Mutating a minibinder against a putative exported protein from Aliivibrio

Target sequence: MKKILLSLSVLLFSANLSAAPMIEKNRVVCDNQKSMKVFLNRKDNGKAKLPSDCKKLDYKRKGKVIKTFPNKGFVEFETKAGQTFYAPTSAVKR

Starting binder, 86 residues: SLEEEIEEILEEMAKTFAKIYLELEKRGVSEEEIEAILKEIGKILIKELVKELGIEDAKEFKWVPYDLMERFIDKVEEELAKLASQ

Folding the sequences together gives this model.
């Protein structure tokens, strides 16, 4: 009986959590807005060096968007592990 | 290899944490409180793992603990899903 109720509760939470935003592996994120802006304004063919405060992710990040900057093209994202950073709006997979 | 060792450590930790999660849930601890407790302990263990890995590059030191923590959280969730399907 409790396992059935727990399963139903998990289904309700899973429906909400299954829509949780994610930043995929290999997307670029930055720890400040200035560096993210520099990254987004790059005009390159893939040769440009990343800003020093930016990282091409080696692993996906699940979490939530905590603020959007639609006129700048990026969001502030908080991961399940509690890390915060900025990511391109297009990097957010829902 | 080092990556294989890391993967094994994270898998063992995740299996242990999933069992602890279910035991705390059985004892009536709320899901929110269980997650807070286990994330705090997990951060400590991941920091110790990073120290054992000998990471000295300041840029990598900033990102690697969070890479490992995210991998670890995913593995705990996978183990919990396995146990829930039994």
């Amino acid at each position: 009986m409790k396992k059935i109720l727990l399963s139903l509760s998990v289904l309700l939470f899973s429906a909400n959590l299954s829509a949780a935003p994610m930043i995929e592996k290999n997307r670029v994120v930055c720890d400040n807005q200035k560096s993210m802006k520099v990254f987004l304004n790059r005009k390159d063919n893939g040769k440009a060096k990343l800003p020093s405060d930016c990282k091409k992710l080696d692993y996906k990040r699940k979490g939530k968007v905590i603020k959007t900057f639609p006129n700048k093209g990026f969001v502030e994202f908080e991961t399940k592990a509690g890390q915060t950073f900025y990511a391109p709006t297009s990097a957010v997979k829902r | 290899s080092l990556e294989e060792e890391i993967e094994e450590i994270l898998e063992e930790m995740a299996k242990t944490f999933a069992k602890i999660y279910l035991e705390l849930e059985k004892r009536g601890v709320s899901e929110e409180e269980i997650e807070a407790i286990l994330k705090e302990i997990g951060k400590i263990l991941i920091k110790e793992l990073v120290k054992e890995l000998g990471i000295e590059d300041a840029k990598e030191f900033k990102w690697v603990p969070y890479d490992l923590m995210e991998r670890f959280i995913d593995k705990v969730e996978e183990e919990l899903a396995k146990l829930a399907s039994q």

The site on this Aliivibrio protein combines strand residues, including V29, K55, Q83 and F85, with loops carrying D31, S52, D53, D58 to K62, K80 and A81. The binder meets it mainly through helix 3. All structures and outcomes here are computed, and none has been measured. Mutations always refer to the binder.

Variant 1 carries K39F, E70D and F72L. K39 hydrogen-bonds to the target's K80 backbone; E70 lies against target Y59 and R61 and hydrogen-bonds to T79 and the A81 backbone; F72 makes no steady contact. The predicted effect on binding, judged against the starting design, is an improvement, and this becomes the running best. F39 packs on target A81, while D70 keeps the hydrogen bonds and adds another to the K80 backbone, plus a salt bridge with R61. The shorter acid may fit this polar spot better, though the mutations share the credit.

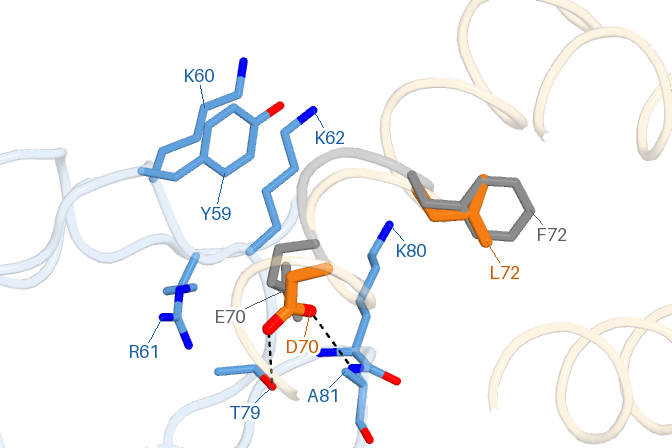
E70D and F72L near target R61, T79, K80 and A81, with old side chains gray, new ones orange and target residues blue. Throughout, dashed lines are the polar contacts of just the one model drawn; the text goes by what most predictions agree on, which may be fewer bonds.

Variant 2 adds I44V and P65Y, at positions without steady target contacts. Predicted recognition of the target is greatly improved over the running best, and both are carried forward. Neither new residue engages the target, but the pose shifts and binder K59 pairs with target D53 in place of binder K62. Losing proline may steady helix 3, although the contacts do not explain the gain.

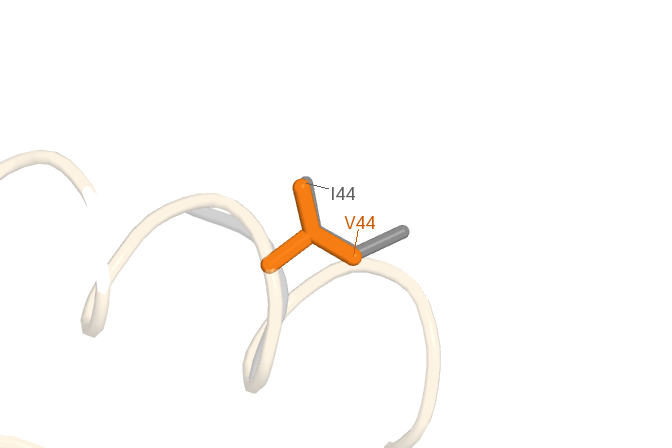
I44V, with no target residue close enough to draw.

Variant 3 tries W63D and R71L. W63 packs on target V29, K55, Q83 and F85, and R71 on Y59. The modelled complex binds far less tightly than the running best. Both replacements only graze the target, and the binder moves, losing salt bridges to target D31, D53 and R61. A small acid probably cannot cover the largely nonpolar patch beneath the tryptophan.

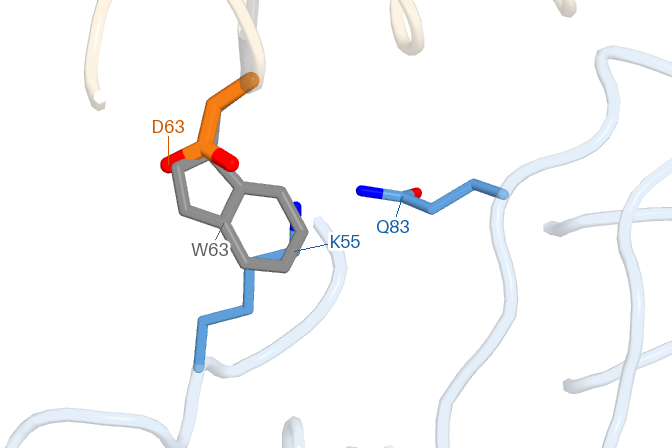
W63D beside target K55 and Q83.

Variant 4 combines F39I, D70L and E77Y. F39 rests on target A81, D70 bonds to R61, T79 and A81, and E77 pairs with K80. Following these mutations, the binder is expected to bind much less tightly. No reliable pose emerges, so new contacts are unknown. Removing two acids that face basic residues is a plausible cause.

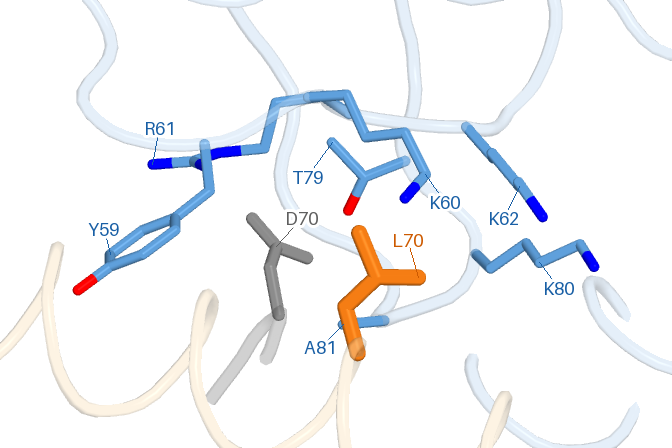
D70L among target R61, T79, K80 and A81.

Variant 5 makes W63L and D70M, replacing the ring over target V29 and F85 and the acid paired with R61. In silico, this should sharply lower affinity. In a shifted pose, L63 merely brushes target Q83, while M70 packs on Y59, K80 and A81 without the aspartate's polar bonds. Hydrophobic character alone seems insufficient at these positions.

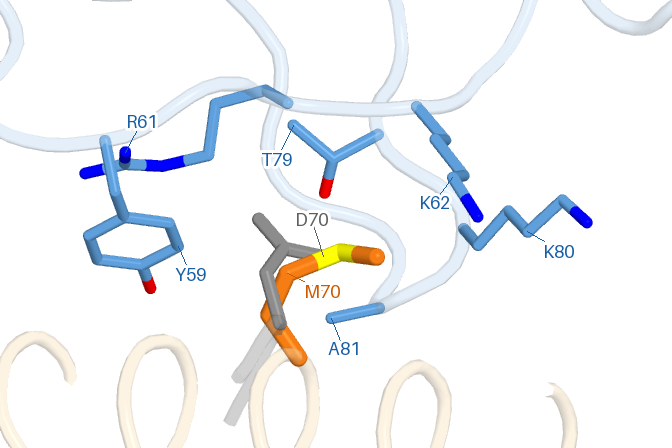
D70M near target Y59, R61, K80 and A81.

Variant 6 introduces F39H and D74Q. F39 covers target A81, while D74 packs against and hydrogen-bonds to Y59 and pairs with K60. Once these are made, the binder is predicted to grip far more loosely than the running best does. It repositions, with H39 scarcely reaching target A81 and Q74 scarcely reaching K60. Both nonpolar packing and charge pairing are reduced, and either could matter.

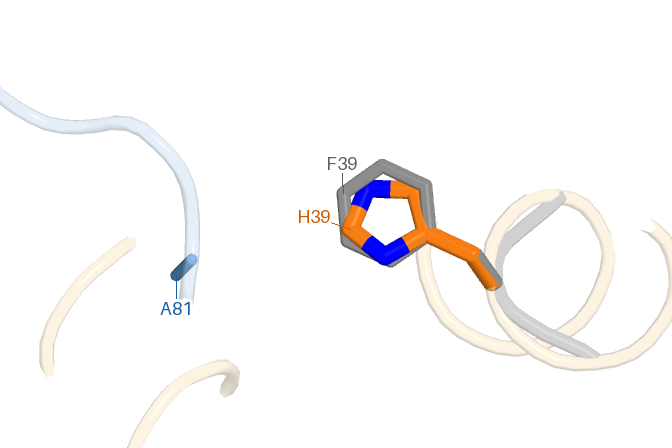
F39H beside target A81.

Variant 7 pairs K62M with W63Y. Binder K62 forms a salt bridge with target D31, beside the patch that W63 covers. The computed effect on binding is a large reduction. The pose changes, M62 finds no lasting partner, and Y63 hydrogen-bonds to target D31 and packs on K55 but leaves V29, Q83 and F85. The smaller, more polar ring appears a poor substitute, though the lost charge may contribute.

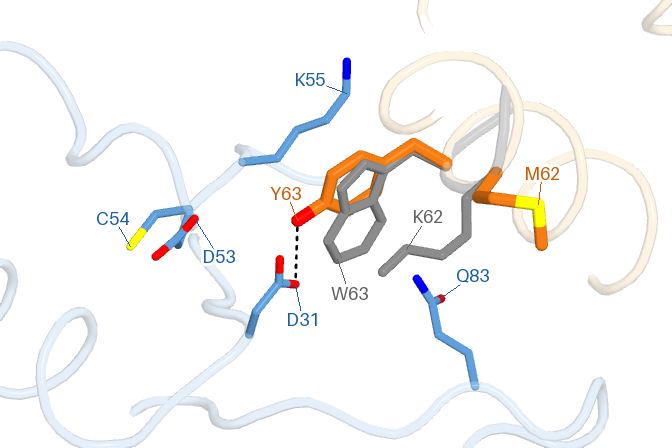
W63Y and K62M near target D31, D53, K55 and Q83.

Variant 8 tests K59Y and D74W, at the lysine paired with target D53 and the aspartate bonded to target Y59 and K60. Modelled recognition is much poorer than in the running best. The binder shifts, its new tyrosine skims target D31 and S52 to C54, and W74 lies against target K60 and K62. Aromatic bulk apparently does not repay the lost polar bonds.

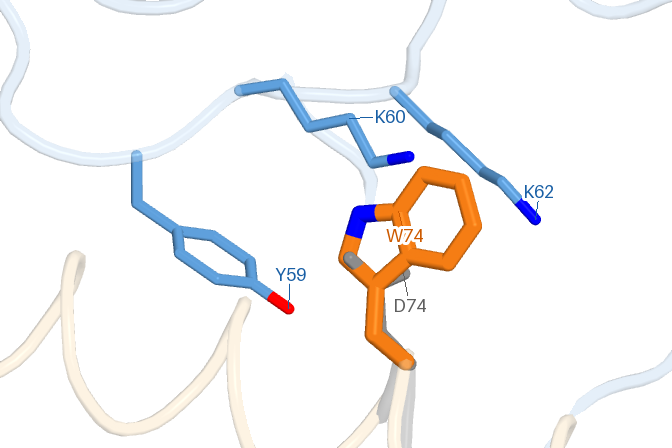
D74W against target Y59, K60 and K62.

Variant 9 joins W63Y with D74K. W63 covers the target's strand patch, and D74 engages its Y59 and K60. This complex is predicted to bind far less tightly than the running best, and its pose is uncertain. Besides shrinking the ring, the variant places a positive charge near target lysines, which probably repel it.

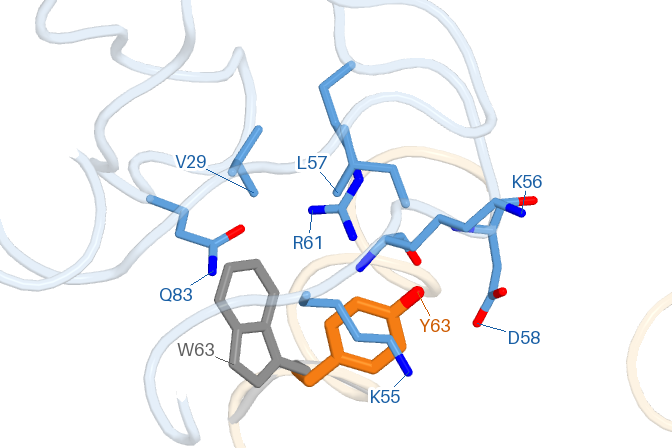
W63Y with target V29, K55, L57 and Q83.

Variant 10 carries K59L and Y66S. K59 pairs with target D53, and Y66 packs on A81 and Q83. Following these mutations, the binder should bind much less tightly in the model. It has no dependable placement, but leucine cannot form the salt bridge, and serine is probably too small to replace the ring.

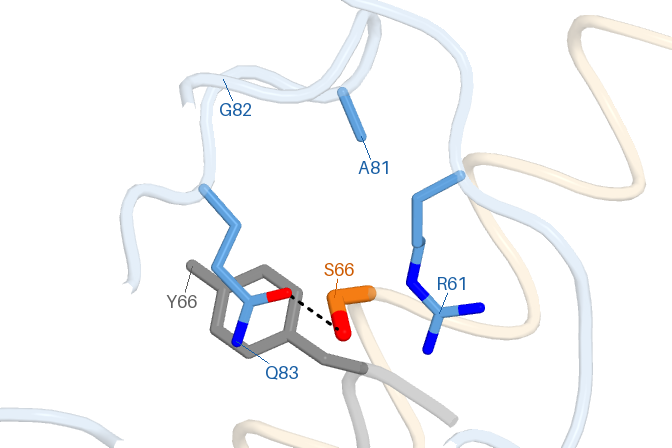
Y66S near target R61, A81, G82 and Q83.

Variant 11 makes E31H and R71Q. Binder E31 grazes target F13, outside the main site, and R71 rests on Y59. In silico, these should leave affinity about unchanged, and neither is kept. In an altered pose, H31 meets target S9 and Q71 still packs on Y59, while D70 loses its bond to T79. Packing may count for more than charge at position 71.

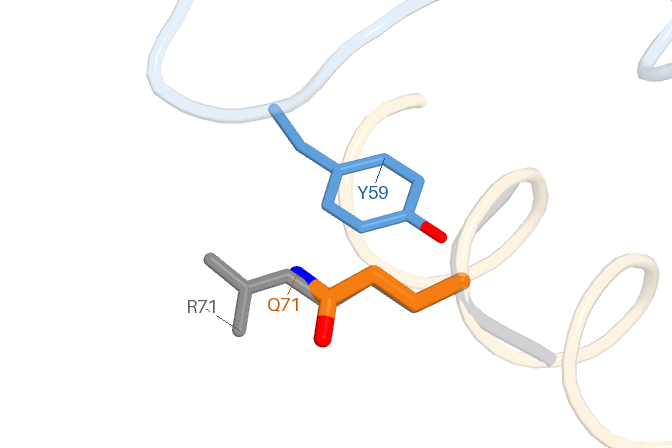
R71Q beside target Y59.

Variant 12 combines K62I, I73L and D74N. Binder K62 pairs with target D31, I73 packs on K80 and A81, and D74 holds Y59 and K60. With these mutations, the predicted grip is far looser than that of the running best. The pose moves; L73 preserves the packing, but I62 loses contact and N74 retains only glancing ones. The two lost charges are the likelier cause.

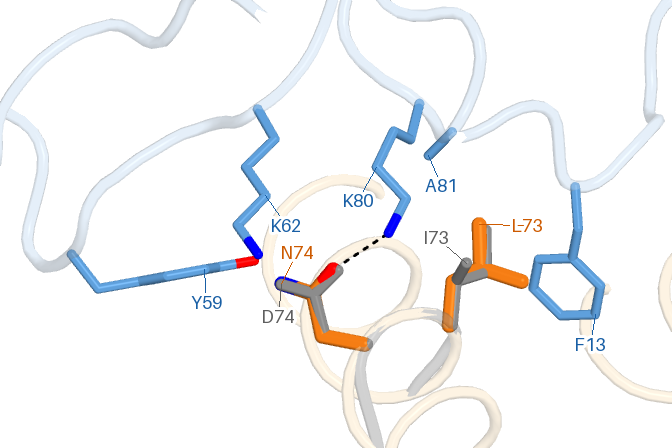
I73L and D74N near target Y59, K62, K80 and A81.

Variant 13 tries D70N and D74A, at the acids paired with target R61 and K60, respectively. The predicted effect on binding is a large reduction. As the binder shifts, N70 keeps the hydrogen bond to target T79 but loses the salt bridge and the bond to A81, and A74 disengages. This basic stretch seems to need more than neutral hydrogen bonding.

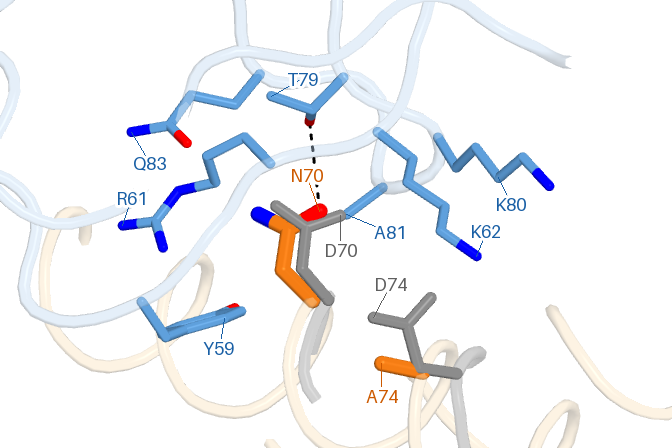
D70N and D74A facing target Y59, R61, K62 and T79.

Variant 14 introduces K59P, K62I and D70K, at residues paired with target D53, D31 and R61, respectively. Computed recognition is much poorer than in the running best, with no trustworthy pose. None of those salt bridges can form now; K70 probably repels target R61, and proline may distort helix 3.

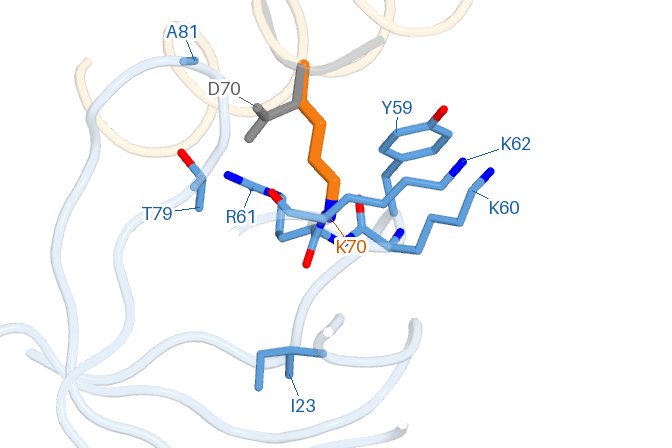
D70K near target K60, R61, K62 and T79.

Variant 15 makes T16I in helix 1 and E35K in helix 2, where neither residue steadily touches the target. The modelled complex binds more tightly than the running best and takes its place. Both new residues remain off the interface. Binder R71 gains a hydrogen bond to the target's D58 backbone, although binder D67 approaches that residue's like charge. Any benefit is probably indirect.

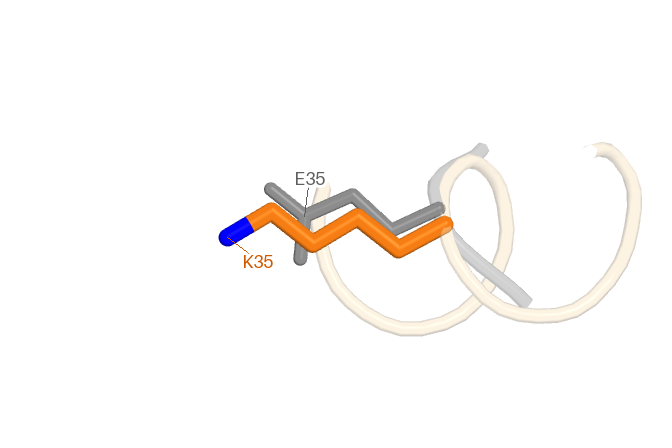
E35K, with no target residue within drawing range.

Variant 16 tests K59I and D74A. Binder K59 pairs with target D53, while D74 now packs against and hydrogen-bonds to target Y59 without the K60 salt bridge. Following these mutations, the binder is expected to bind far less tightly. The pose shifts, I59 just reaches target S52, A74 has no steady contact, and R71 loses its backbone bond. Losing polar links at both ends of the site probably loosens the helix.

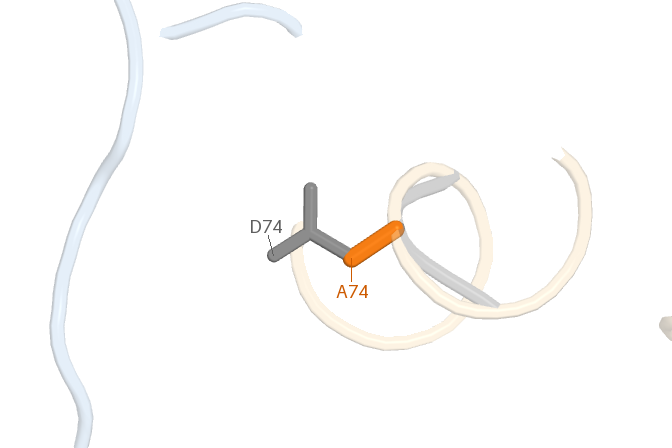
D74A, with no target residue near enough to show.

Variant 17 pairs D74E with E77G. D74 engages target Y59, and E77 pairs with K80. In silico, this should greatly lower affinity. E74 forms salt bridges with target K60 and K62 but leaves Y59, G77 has no partner, and R71 loses its backbone bond. The new bridges apparently cannot offset these losses, and glycine may also weaken the helix.

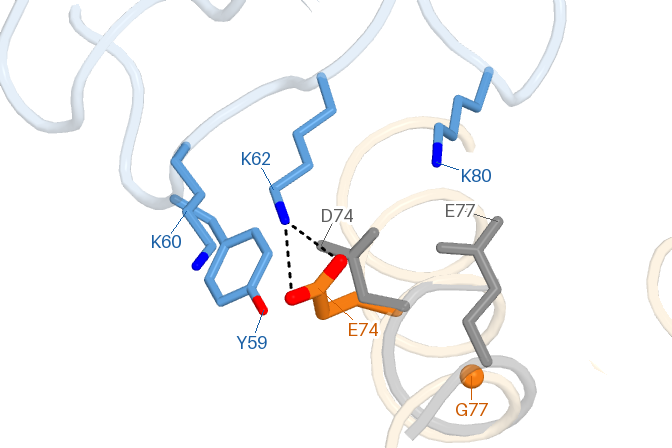
D74E and E77G with target Y59, K60, K62 and K80.

Variant 18 carries L24M, E33K and K51R, all at positions without steady target contacts. Once these are made, the binder is predicted to grip about as tightly as the running best does, and they are not kept. The replacements also stay off the interface, which probably explains the indifference.

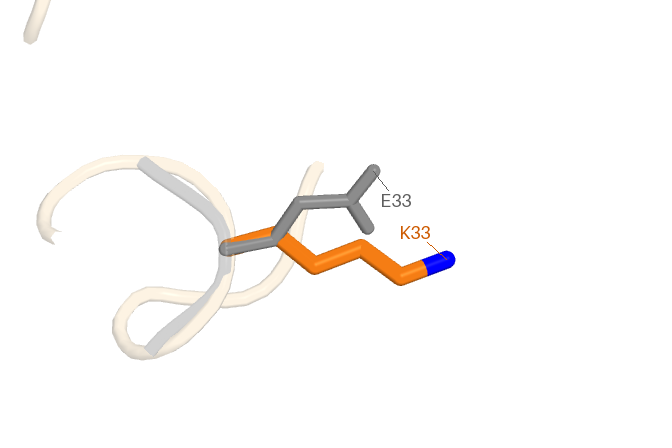
E33K, with no target residue close enough to draw.

The best design is variant 15, carrying T16I, E35K, K39F, I44V, P65Y, E70D and F72L. It is predicted to bind far better than the start, with a confidently modelled interface.

Final sequence: SLEEEIEEILEEMAKIFAKIYLELEKRGVSEEEIKAILFEIGKVLIKELVKELGIEDAKEFKWVYYDLMDRLIDKVEEELAKLASQ

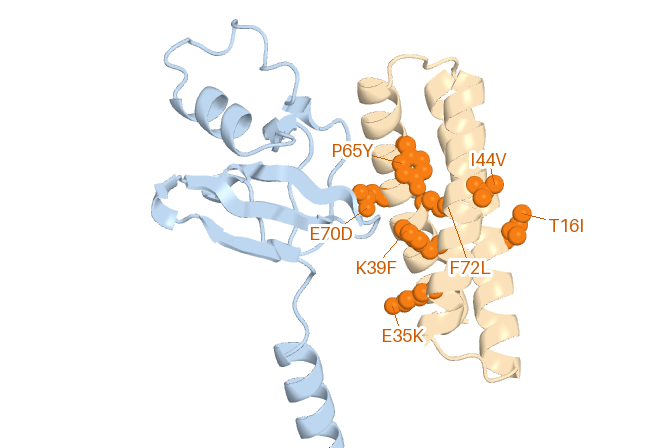
The final complex, with the target pale blue, the binder pale orange and side chains that differ from the start as orange spheres.

The predictions favor a binder whose helix 3 matches the target's charges around an aromatic core. Lysines at 59 and 62 meet target D53 and D31. Tryptophan at 63 covers V29, K55, Q83 and F85, while F39, Y66 and I73 gather around target A81. Aspartate at 70 links R61, T79 and the nearby backbone, aspartate at 74 engages Y59, and glutamate at 77 pairs with K80. Position 71 packs on target Y59 as either arginine or glutamine.

The predictions disfavor shrinking W63, neutralizing or reversing those paired charges, and trading polar bonds for hydrophobic bulk. Because mutations always come in groups, each position's share remains an inference. They also favor exploring beyond the contact surface, where I44V with P65Y, and T16I with E35K, improve computed binding without steadily touching the target.